# Mutational analysis of a nanobody designed against YigI

The target is the medium/long-chain acyl-CoA thioesterase YigI.

Target sequence: MSDFPIDNPFLESLGVRLTQWRDGYAELLMPIDASKLNRQGVLQGGAIATLLDAAAGYAGIFAASGAPARHAFTLSLTTNYLDKGLGESVTAKGFLERAGRSIFFSRGEAWVDGKLLIASAQGTFKYSRTT

Starting nanobody, numbered sequentially rather than by an antibody scheme: QVQLQESGGGLVQPGGSLRLSCAASGSIFRIYLMGWYRQTPGNQRELVATIHVNDDEKYADSLKGRFTISRENAENTVYLQMNSLKPEDTAIYYCKYLVFDRSGKLVKYWGQGTQVTVSS

Here is the predicted structure of the unmutated complex.
């Protein structure tokens, strides 16, 4: 099935795909390639954090077909690195926890090859104003 | 152009040992991760062990302490030492290499498999 569009040049440059997206949930897939590894040959923490930020943010901005697009900015993201990222791809799952009028809270999980949890995150996001 | 050949399988009695080898031939630019997987009929391949080029090792929990993965420095060969073998270890064992090509893209290679049979 087709992925959802990602209108984000940075995520596109990482090869990130939005594979599931519904109210309160987003799932992203990022392939592991050499450009994403640190000196020890494991996933760079910043690449994992980028994916978690995106997944957590997308989880809070889903708009039904025909509704106006929503956008948000990250206010904070706290990440725990739980295991080394060694494998072929990373799946990041974003979960909306609570949405207010202007701010929403989400969490995320990063999984290598769908089997190993390597990081988790919590974040606070602000909806963009439409004018 | 990269080919993987497993060897060292065979028939062994419970409690016995085997050492599997996996040799890579062809042109390999940059090895990233090497591993052993196994498959029983009607099931998907399951992870046995992996070894990273920095020598980090990971094992399936049920096999920890009985199986040891290793590799030769400056060689394109990975080994699996299997001790205290049980009938439940009967499977086809495959090696897998994850390598990066010159553009940094991940490429995976599988061996053809070697049969390990544990029975009295």
């Amino acid at each position: 099935m087709s992925d959802f569009p990602i209108d984000n040049p940075f995520l596109e440059s990482l090869g990130v795909r939005l594979t599931q997206w519904r109210d309160g949930y987003a799932e992203l897939l990022m392939p592991i390639d050499a450009s994403k590894l640190n000196r020890q040959g494991v996933l760079q923490g910043g690449a994992i954090a980028t994916l978690l930020d995106a997944a957590a943010g997308y989880a809070g901005i889903f708009a039904a077909s025909g509704a106006p697009a929503r956008h948000a900015f990250t206010l904070s993201l706290t990440t725990n690195y739980l295991d080394k990222g060694l494998g072929e791809s990373v799946t990041a799952k974003g979960f909306l926890e609570r949405a207010g009028r202007s701010i929403f809270f989400s969490r995320g999980e990063a999984w290598v090859d769908g089997k190993l949890l390597i990081a988790s995150a919590q974040g606070t996001f602000k909806y963009s104003r439409t004018t | 152009q990269v080919q993987l050949q497993e060897s060292g399988g065979g028939l062994v009695q419970p409690g016995g040992s085997l050492r599997l080898s996996c040799a890579a031939s062809g042109s390999i630019f940059r090895i990233y991760l090497m591993g052993w997987y196994r498959q029983t009929p009607g099931n998907q391949r399951e992870l046995v062990a992996t070894i990273h080029v920095n020598d980090d090792e990971k094992y399936a929990d049920s096999l920890k302490g009985r199986f040891t993965i290793s590799r030769e420095n400056a060689e394109n060969t990975v080994y699996l030492q299997m001790n205290s073998l049980k009938p439940e270890d009967t499977a086809i064992y495959y090696c897998k290499y994850l390598v990066f090509d010159r553009s940094g893209k991940l490429v995976k290679y599988w061996g053809q498999g070697t049969q390990v049979t544990v029975s009295s």

All structures and binding outcomes described here are computational predictions, and none has been measured.

## Round 1: L106K

Relative to the starting design, which is the first parent, L106K greatly weakens the predicted association. In the parent, CDR3 residue L106 packs against target E88, while the mutant cannot be placed on the target with confidence. Lysine might seem a natural partner for glutamate, but binder K96 and K108 already form salt bridges with E88. Position 106 probably serves better as nonpolar packing.

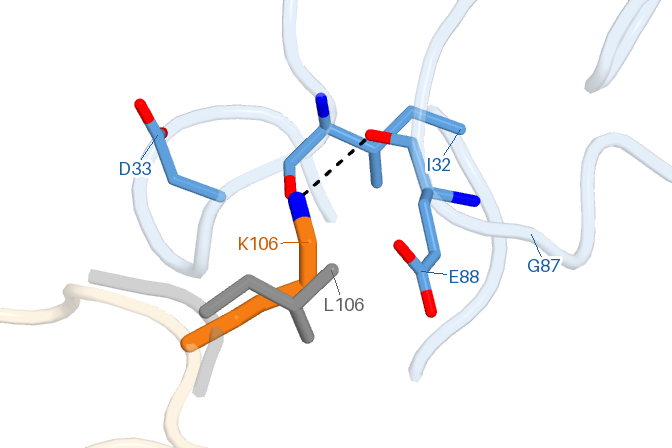
L106K is shown near target I32, D33, G87 and E88, with the old side chain gray, the new one orange and target residues blue. These views use one predicted model apiece and draw its polar contacts as dashes; the text follows the consensus of the predictions, so the two can differ.

## Round 2: D56L, L98D, G104S

The combination of D56L, L98D and G104S is predicted to reduce affinity sharply, leaving no reliable binding mode. In the parent, D56 of CDR2 forms a salt bridge with target K84. In CDR3, L98 packs against target E88 and G104 makes a backbone hydrogen bond with target A34. Removing a charge pair and placing aspartate beside glutamate are both plausible costs, although their effects cannot be separated.

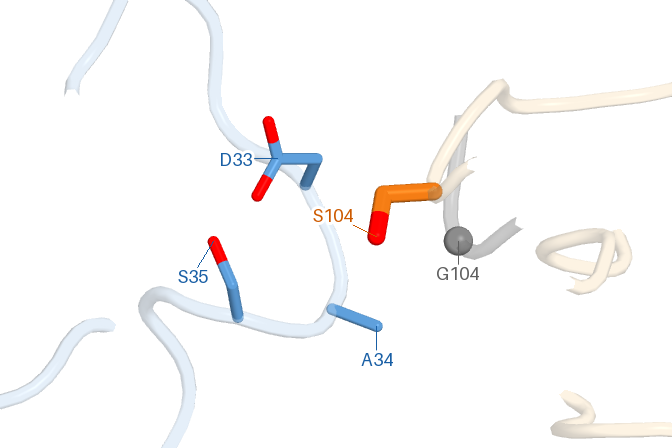
G104S is shown with target D33, A34 and S35.

## Round 3: Y32R, G104A, L106R

Modelling of Y32R, G104A and L106R together indicates that they hurt binding severely. The parent's Y32, in CDR1, lies against target L37 and L86 and hydrogen-bonds to the backbone of G87. The mutant has no dependable placement, perhaps because charged arginines replace both this ring and the nonpolar L106.

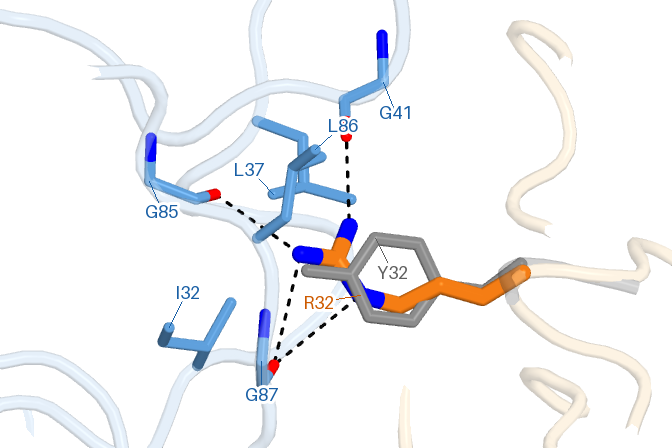
Y32R is shown among target I32, L37, G41, L86 and G87.

## Round 4: H52W, K58R

When H52W and K58R are introduced into CDR2, the modelled complex is tighter. H52 touches target G41 and L86 and hydrogen-bonds to the G41 backbone, whereas W52 packs against L86 and G87. R58 trades the lysine's salt bridge with target D83 for contact with L86, and binder V53 now meets G41. Broader coverage of the hydrophobic L86 may outweigh the lost polar bonds. Both mutations enter the parent.

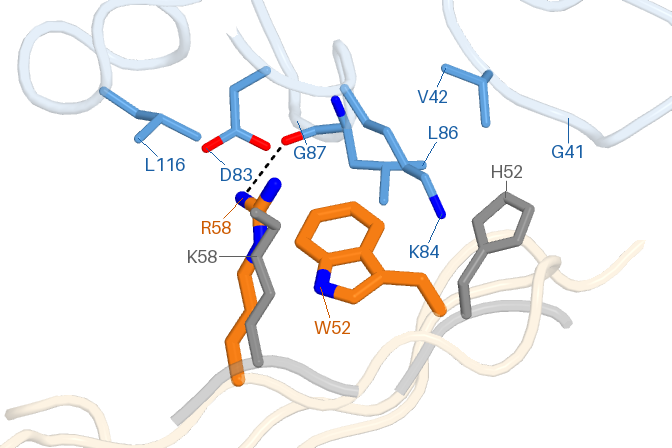
H52W and K58R are shown with target G41, D83, K84, L86 and G87.

## Round 5: L98V

The binder bearing L98V is predicted to underperform the parent. Leucine rests against target E88, but valine only grazes it. Valine is shorter and branches closer to the backbone, so the loss suggests that this site depends on the shape of leucine as well as its hydrophobicity.

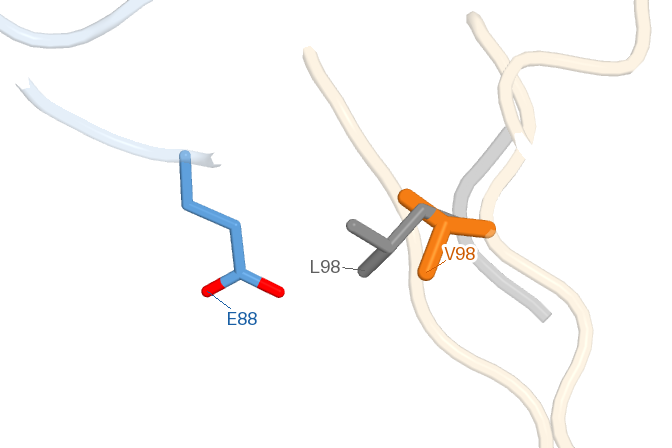
L98V is shown beside target E88.

## Round 6: N54G, V99I

The computed effect of N54G with V99I is negative. N54 in CDR2 packs against target V42, and glycine, lacking a side chain, gives up that contact. Position 99 in CDR3 makes no lasting contact as either residue. The lost packing or a looser CDR2 could be responsible, but an indirect effect of V99I remains possible.

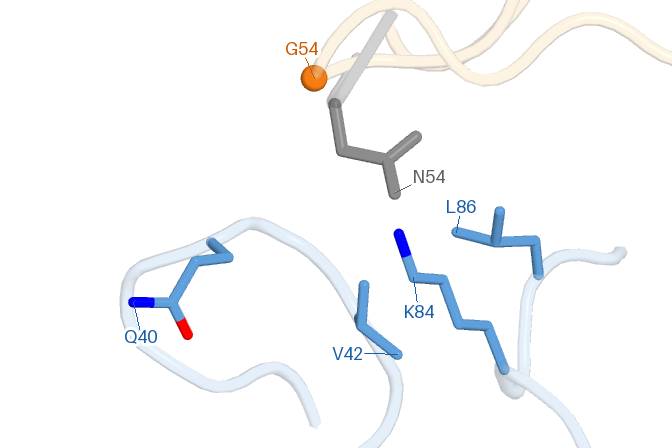
N54G is shown with target Q40, V42, K84 and L86.

## Round 7: D55G, G104K, V107N

Relative to the parent, D55G, G104K and V107N leave the predicted association essentially unaltered. K104 keeps the backbone hydrogen bond to target A34, which needs no particular side chain, and adds packing against the helical A34 and S35. Positions 55 and 107 do not engage the target before or after. The added packing brings no net gain in this combination, and the parent is retained.

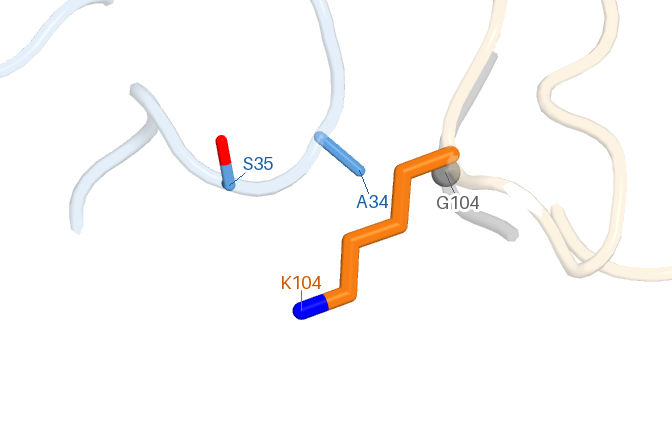
G104K is shown beside target A34 and S35.

## Round 8: V107N

V107N alone is predicted to preserve affinity. Neither valine nor asparagine makes a stable target contact from this CDR3 position, which probably explains why a polar replacement is tolerated. The mutation is not carried forward.

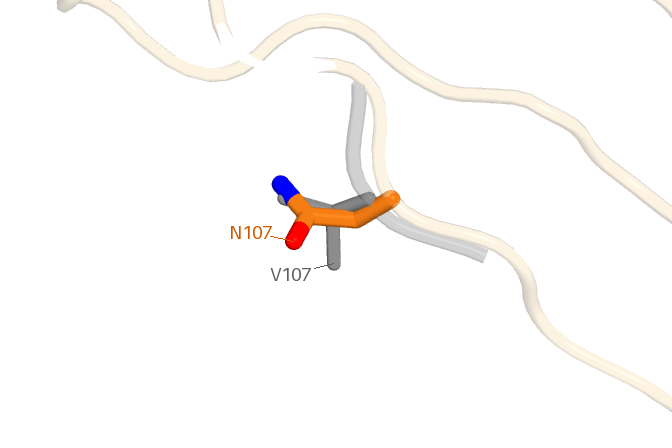
V107N is shown, with no target residue close enough to draw.

## Round 9: M34Q, V107N

In the model, M34Q combined with V107N neither helps nor hurts binding appreciably. Binder position 34, in CDR1, makes no sustained contact as methionine or glutamine, and the same holds for both residues at 107. Since V107N is neutral alone, M34Q also appears to matter little here. The parent stays the same.

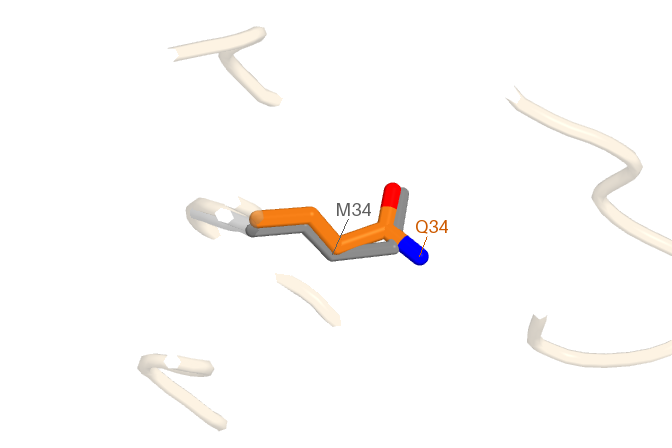
M34Q is shown, with no target residue within drawing range.

## Round 10: L33M, M34Q, G104K

When L33M, M34Q and G104K are introduced, the predicted complex is tighter. K104 again adds packing on target A34 and S35 to its backbone hydrogen bond, while binder positions 33 and 34 remain without steady contacts. G104K and M34Q each appear in an earlier neutral variant, so the gain may come from L33M or from the combination. The contacts do not settle this, and all three enter the parent.

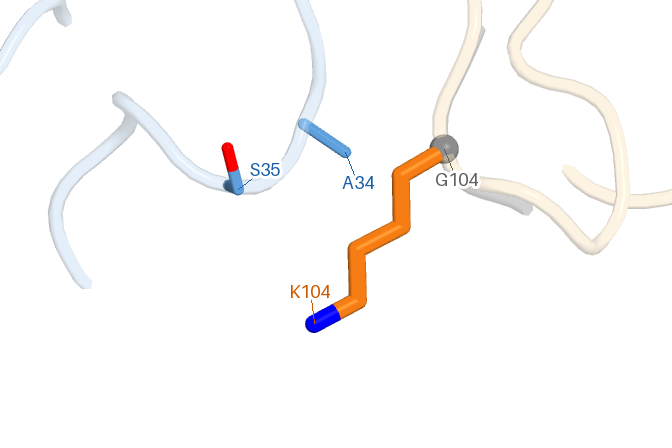
G104K is shown with target A34 and S35.

## Round 11: F100Y, K104F, L106R

The binder bearing F100Y, K104F and L106R is expected to fall far short of the parent, and its position on the target is uncertain. The parent's F100 packs against target D33, A34 and L37, and tyrosine adds a hydroxyl to that ring. K104F changes the side chain at the target helix. L106R repeats the positive charge that is unfavorable in round 1 and might suffice to explain the loss.

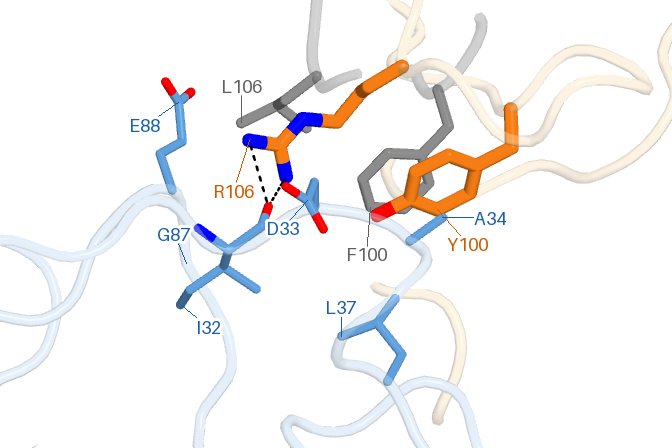
F100Y and L106R are shown with target D33, A34, L37 and E88.

## Round 12: M33L, W52H

The predicted effect of M33L and W52H, both reversions to starting residues, is strongly negative. No credible complex emerges. In the parent, W52 covers target L86 and G87, while binder M33 has no persistent contact. The smaller, more polar histidine may cover this loop less well, although M33L could contribute indirectly.

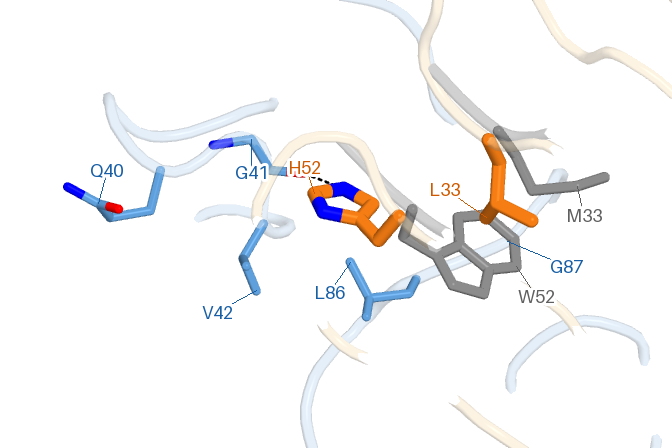
W52H and M33L are shown with target G41, V42, L86 and G87.

## Round 13: L98I

Relative to the parent, L98I greatly weakens the modelled association. Isoleucine still packs against target E88, but binder L106 loses that residue and F100 loses target D33. New contacts, from binder Y32 to target G87 and binder N54 to target L86, do not compensate. Isoleucine, like valine, branches at the β-carbon, and this difference from leucine may disturb the seating of CDR3.

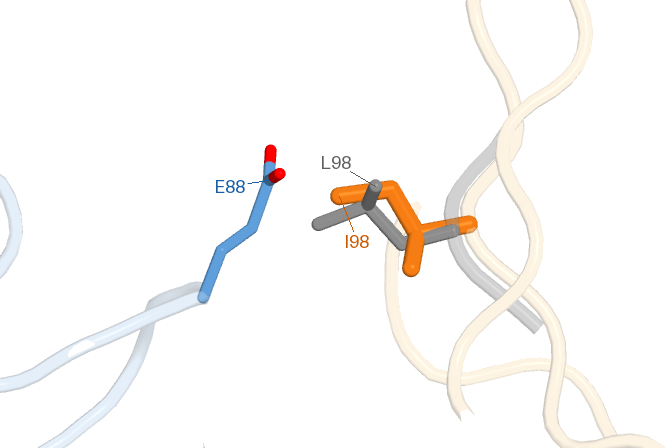
L98I is shown beside target E88.

## Round 14: Y32F, L98I

Y32F with L98I is predicted to reduce affinity severely, with no well-defined binding mode. The parent's Y32 packs against target L37 and hydrogen-bonds to the G87 backbone. Phenylalanine keeps the ring but lacks the hydroxyl. Because L98I is already very costly alone, this round cannot establish how much that hydroxyl contributes.

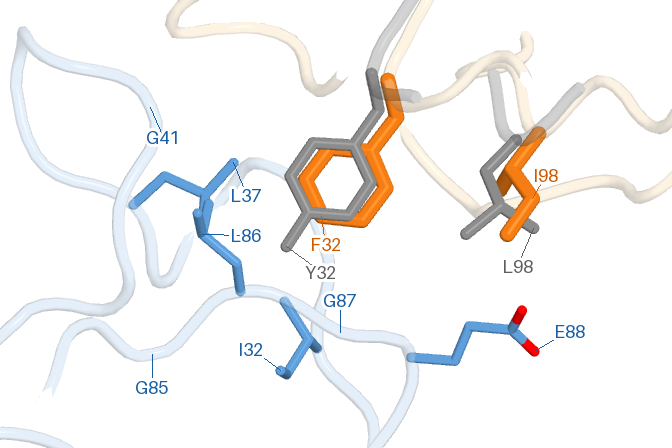
Y32F and L98I are shown with target L37, L86, G87 and E88.

## Round 15: W52H, N54G

Modelling of W52H with N54G indicates that the pair hurts binding greatly and leaves the complex poorly defined. In this parent, N54 only brushes target Q40, V42, K84 and L86, whereas W52 packs against L86 and G87. The result agrees with round 12 in suggesting a role for tryptophan, although N54G also belongs to an earlier weakened variant.

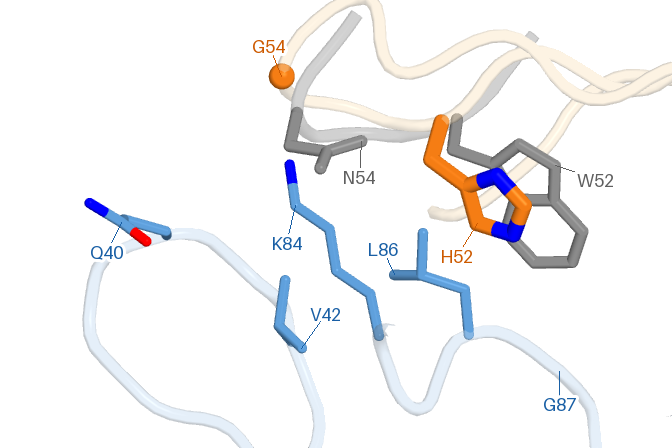
W52H and N54G are shown with target Q40, V42, K84, L86 and G87.

## Round 16: I31L

When I31L is introduced, the computed complex is tighter. Neither residue makes a steady target contact, so the contacts do not explain the gain. An effect on the conformation of CDR1, next to binder Y32, is one possibility. I31L enters the parent.

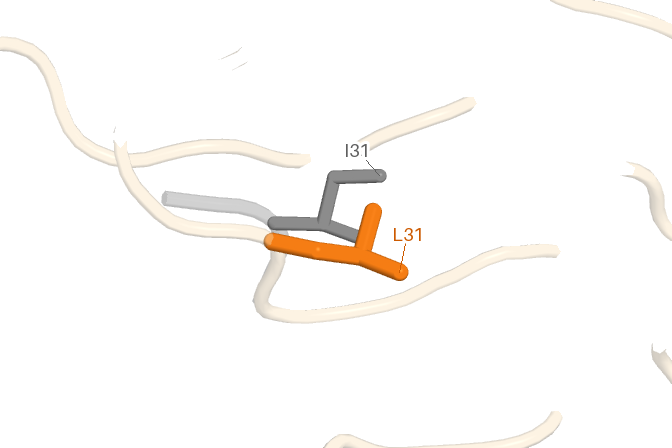
I31L is shown, with no target residue near enough to include.

## Round 17: L98F, L106N

The binder bearing L98F and L106N is predicted to perform far worse than the parent. F98 still packs against target E88, but N106 leaves it and only skims target I32. Binder K104 also loses its hydrogen bond to target A34 and its contact with S35. A bulkier residue at 98, a polar one at 106, or both may shift CDR3 away from the helix.

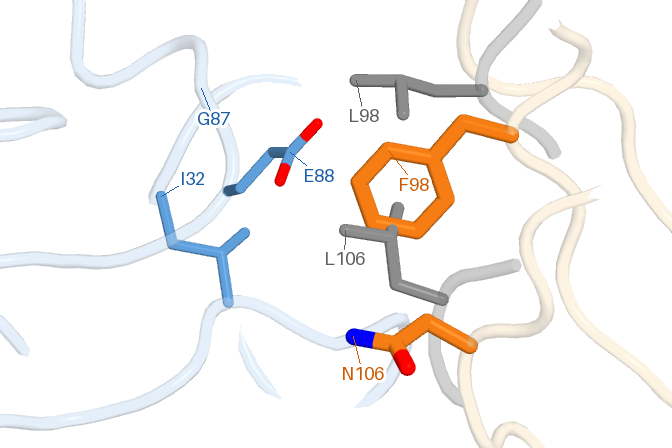
L106N and L98F are shown with target I32, G87 and E88.

## Round 18: V53I, L98I, F100I

The modelled effect of V53I, L98I and F100I is strongly negative. I53 and I98 keep their respective contacts with target G41 and E88, and binder L106 gains one with target I32. I100, however, reaches only A34, where phenylalanine also covers D33 and L37. Losing the broad ring may add to the cost already seen for L98I.

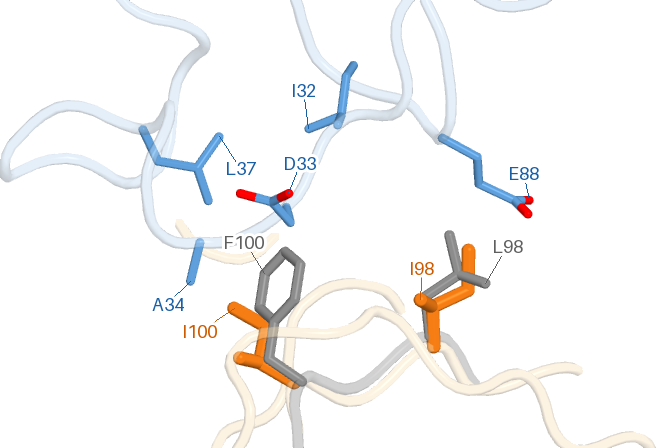
F100I and L98I are shown with target I32, D33, A34, L37 and E88.

## The resulting design and the preferences of YigI

The best design is that of round 16, carrying I31L, L33M, M34Q, H52W, K58R and G104K. It is predicted to bind far better than the starting nanobody, with a confidently modelled interface.

Final sequence: QVQLQESGGGLVQPGGSLRLSCAASGSIFRLYMQGWYRQTPGNQRELVATIWVNDDERYADSLKGRFTISRENAENTVYLQMNSLKPEDTAIYYCKYLVFDRSKKLVKYWGQGTQVTVSS

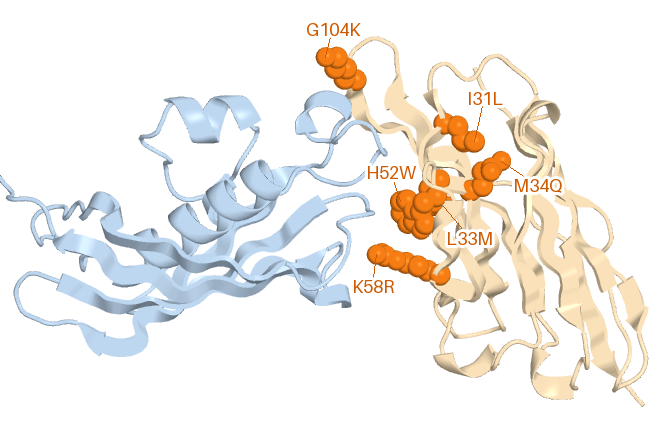
The final complex is shown with the target pale blue, the binder pale orange and side chains that differ from the start as orange spheres.

The predictions favor a binder that covers the target loop from D83 to E88 with nonpolar packing and complementary charges. In CDR2, large W52 lies on target L86 and G87, V53 meets G41, and acidic D56 pairs with K84. In the final model, R58 forms a salt bridge with target D83, packs against L86 and hydrogen-bonds to the K84 and L86 backbones. Target E88 takes salt bridges from binder K96 and K108 and packing from L98 and L106.

On the neighboring target segment, the models favor aromatic residues against L37: binder Y32, which also hydrogen-bonds to G87, and F100, which extends over D33 and A34. Binder K104 holds A34 through its backbone and packs against A34 and S35. Binder L31, and possibly M33, appear to help indirectly, while position 107 tolerates asparagine.

The predictions argue most clearly against replacing the leucines at binder positions 98 and 106, where even isoleucine at 98 or lysine at 106 is very costly. Histidine at 52, glycine at 54 and substitutions at 32, 56 or 100 also appear unfavorable, although that evidence comes only from combined mutations.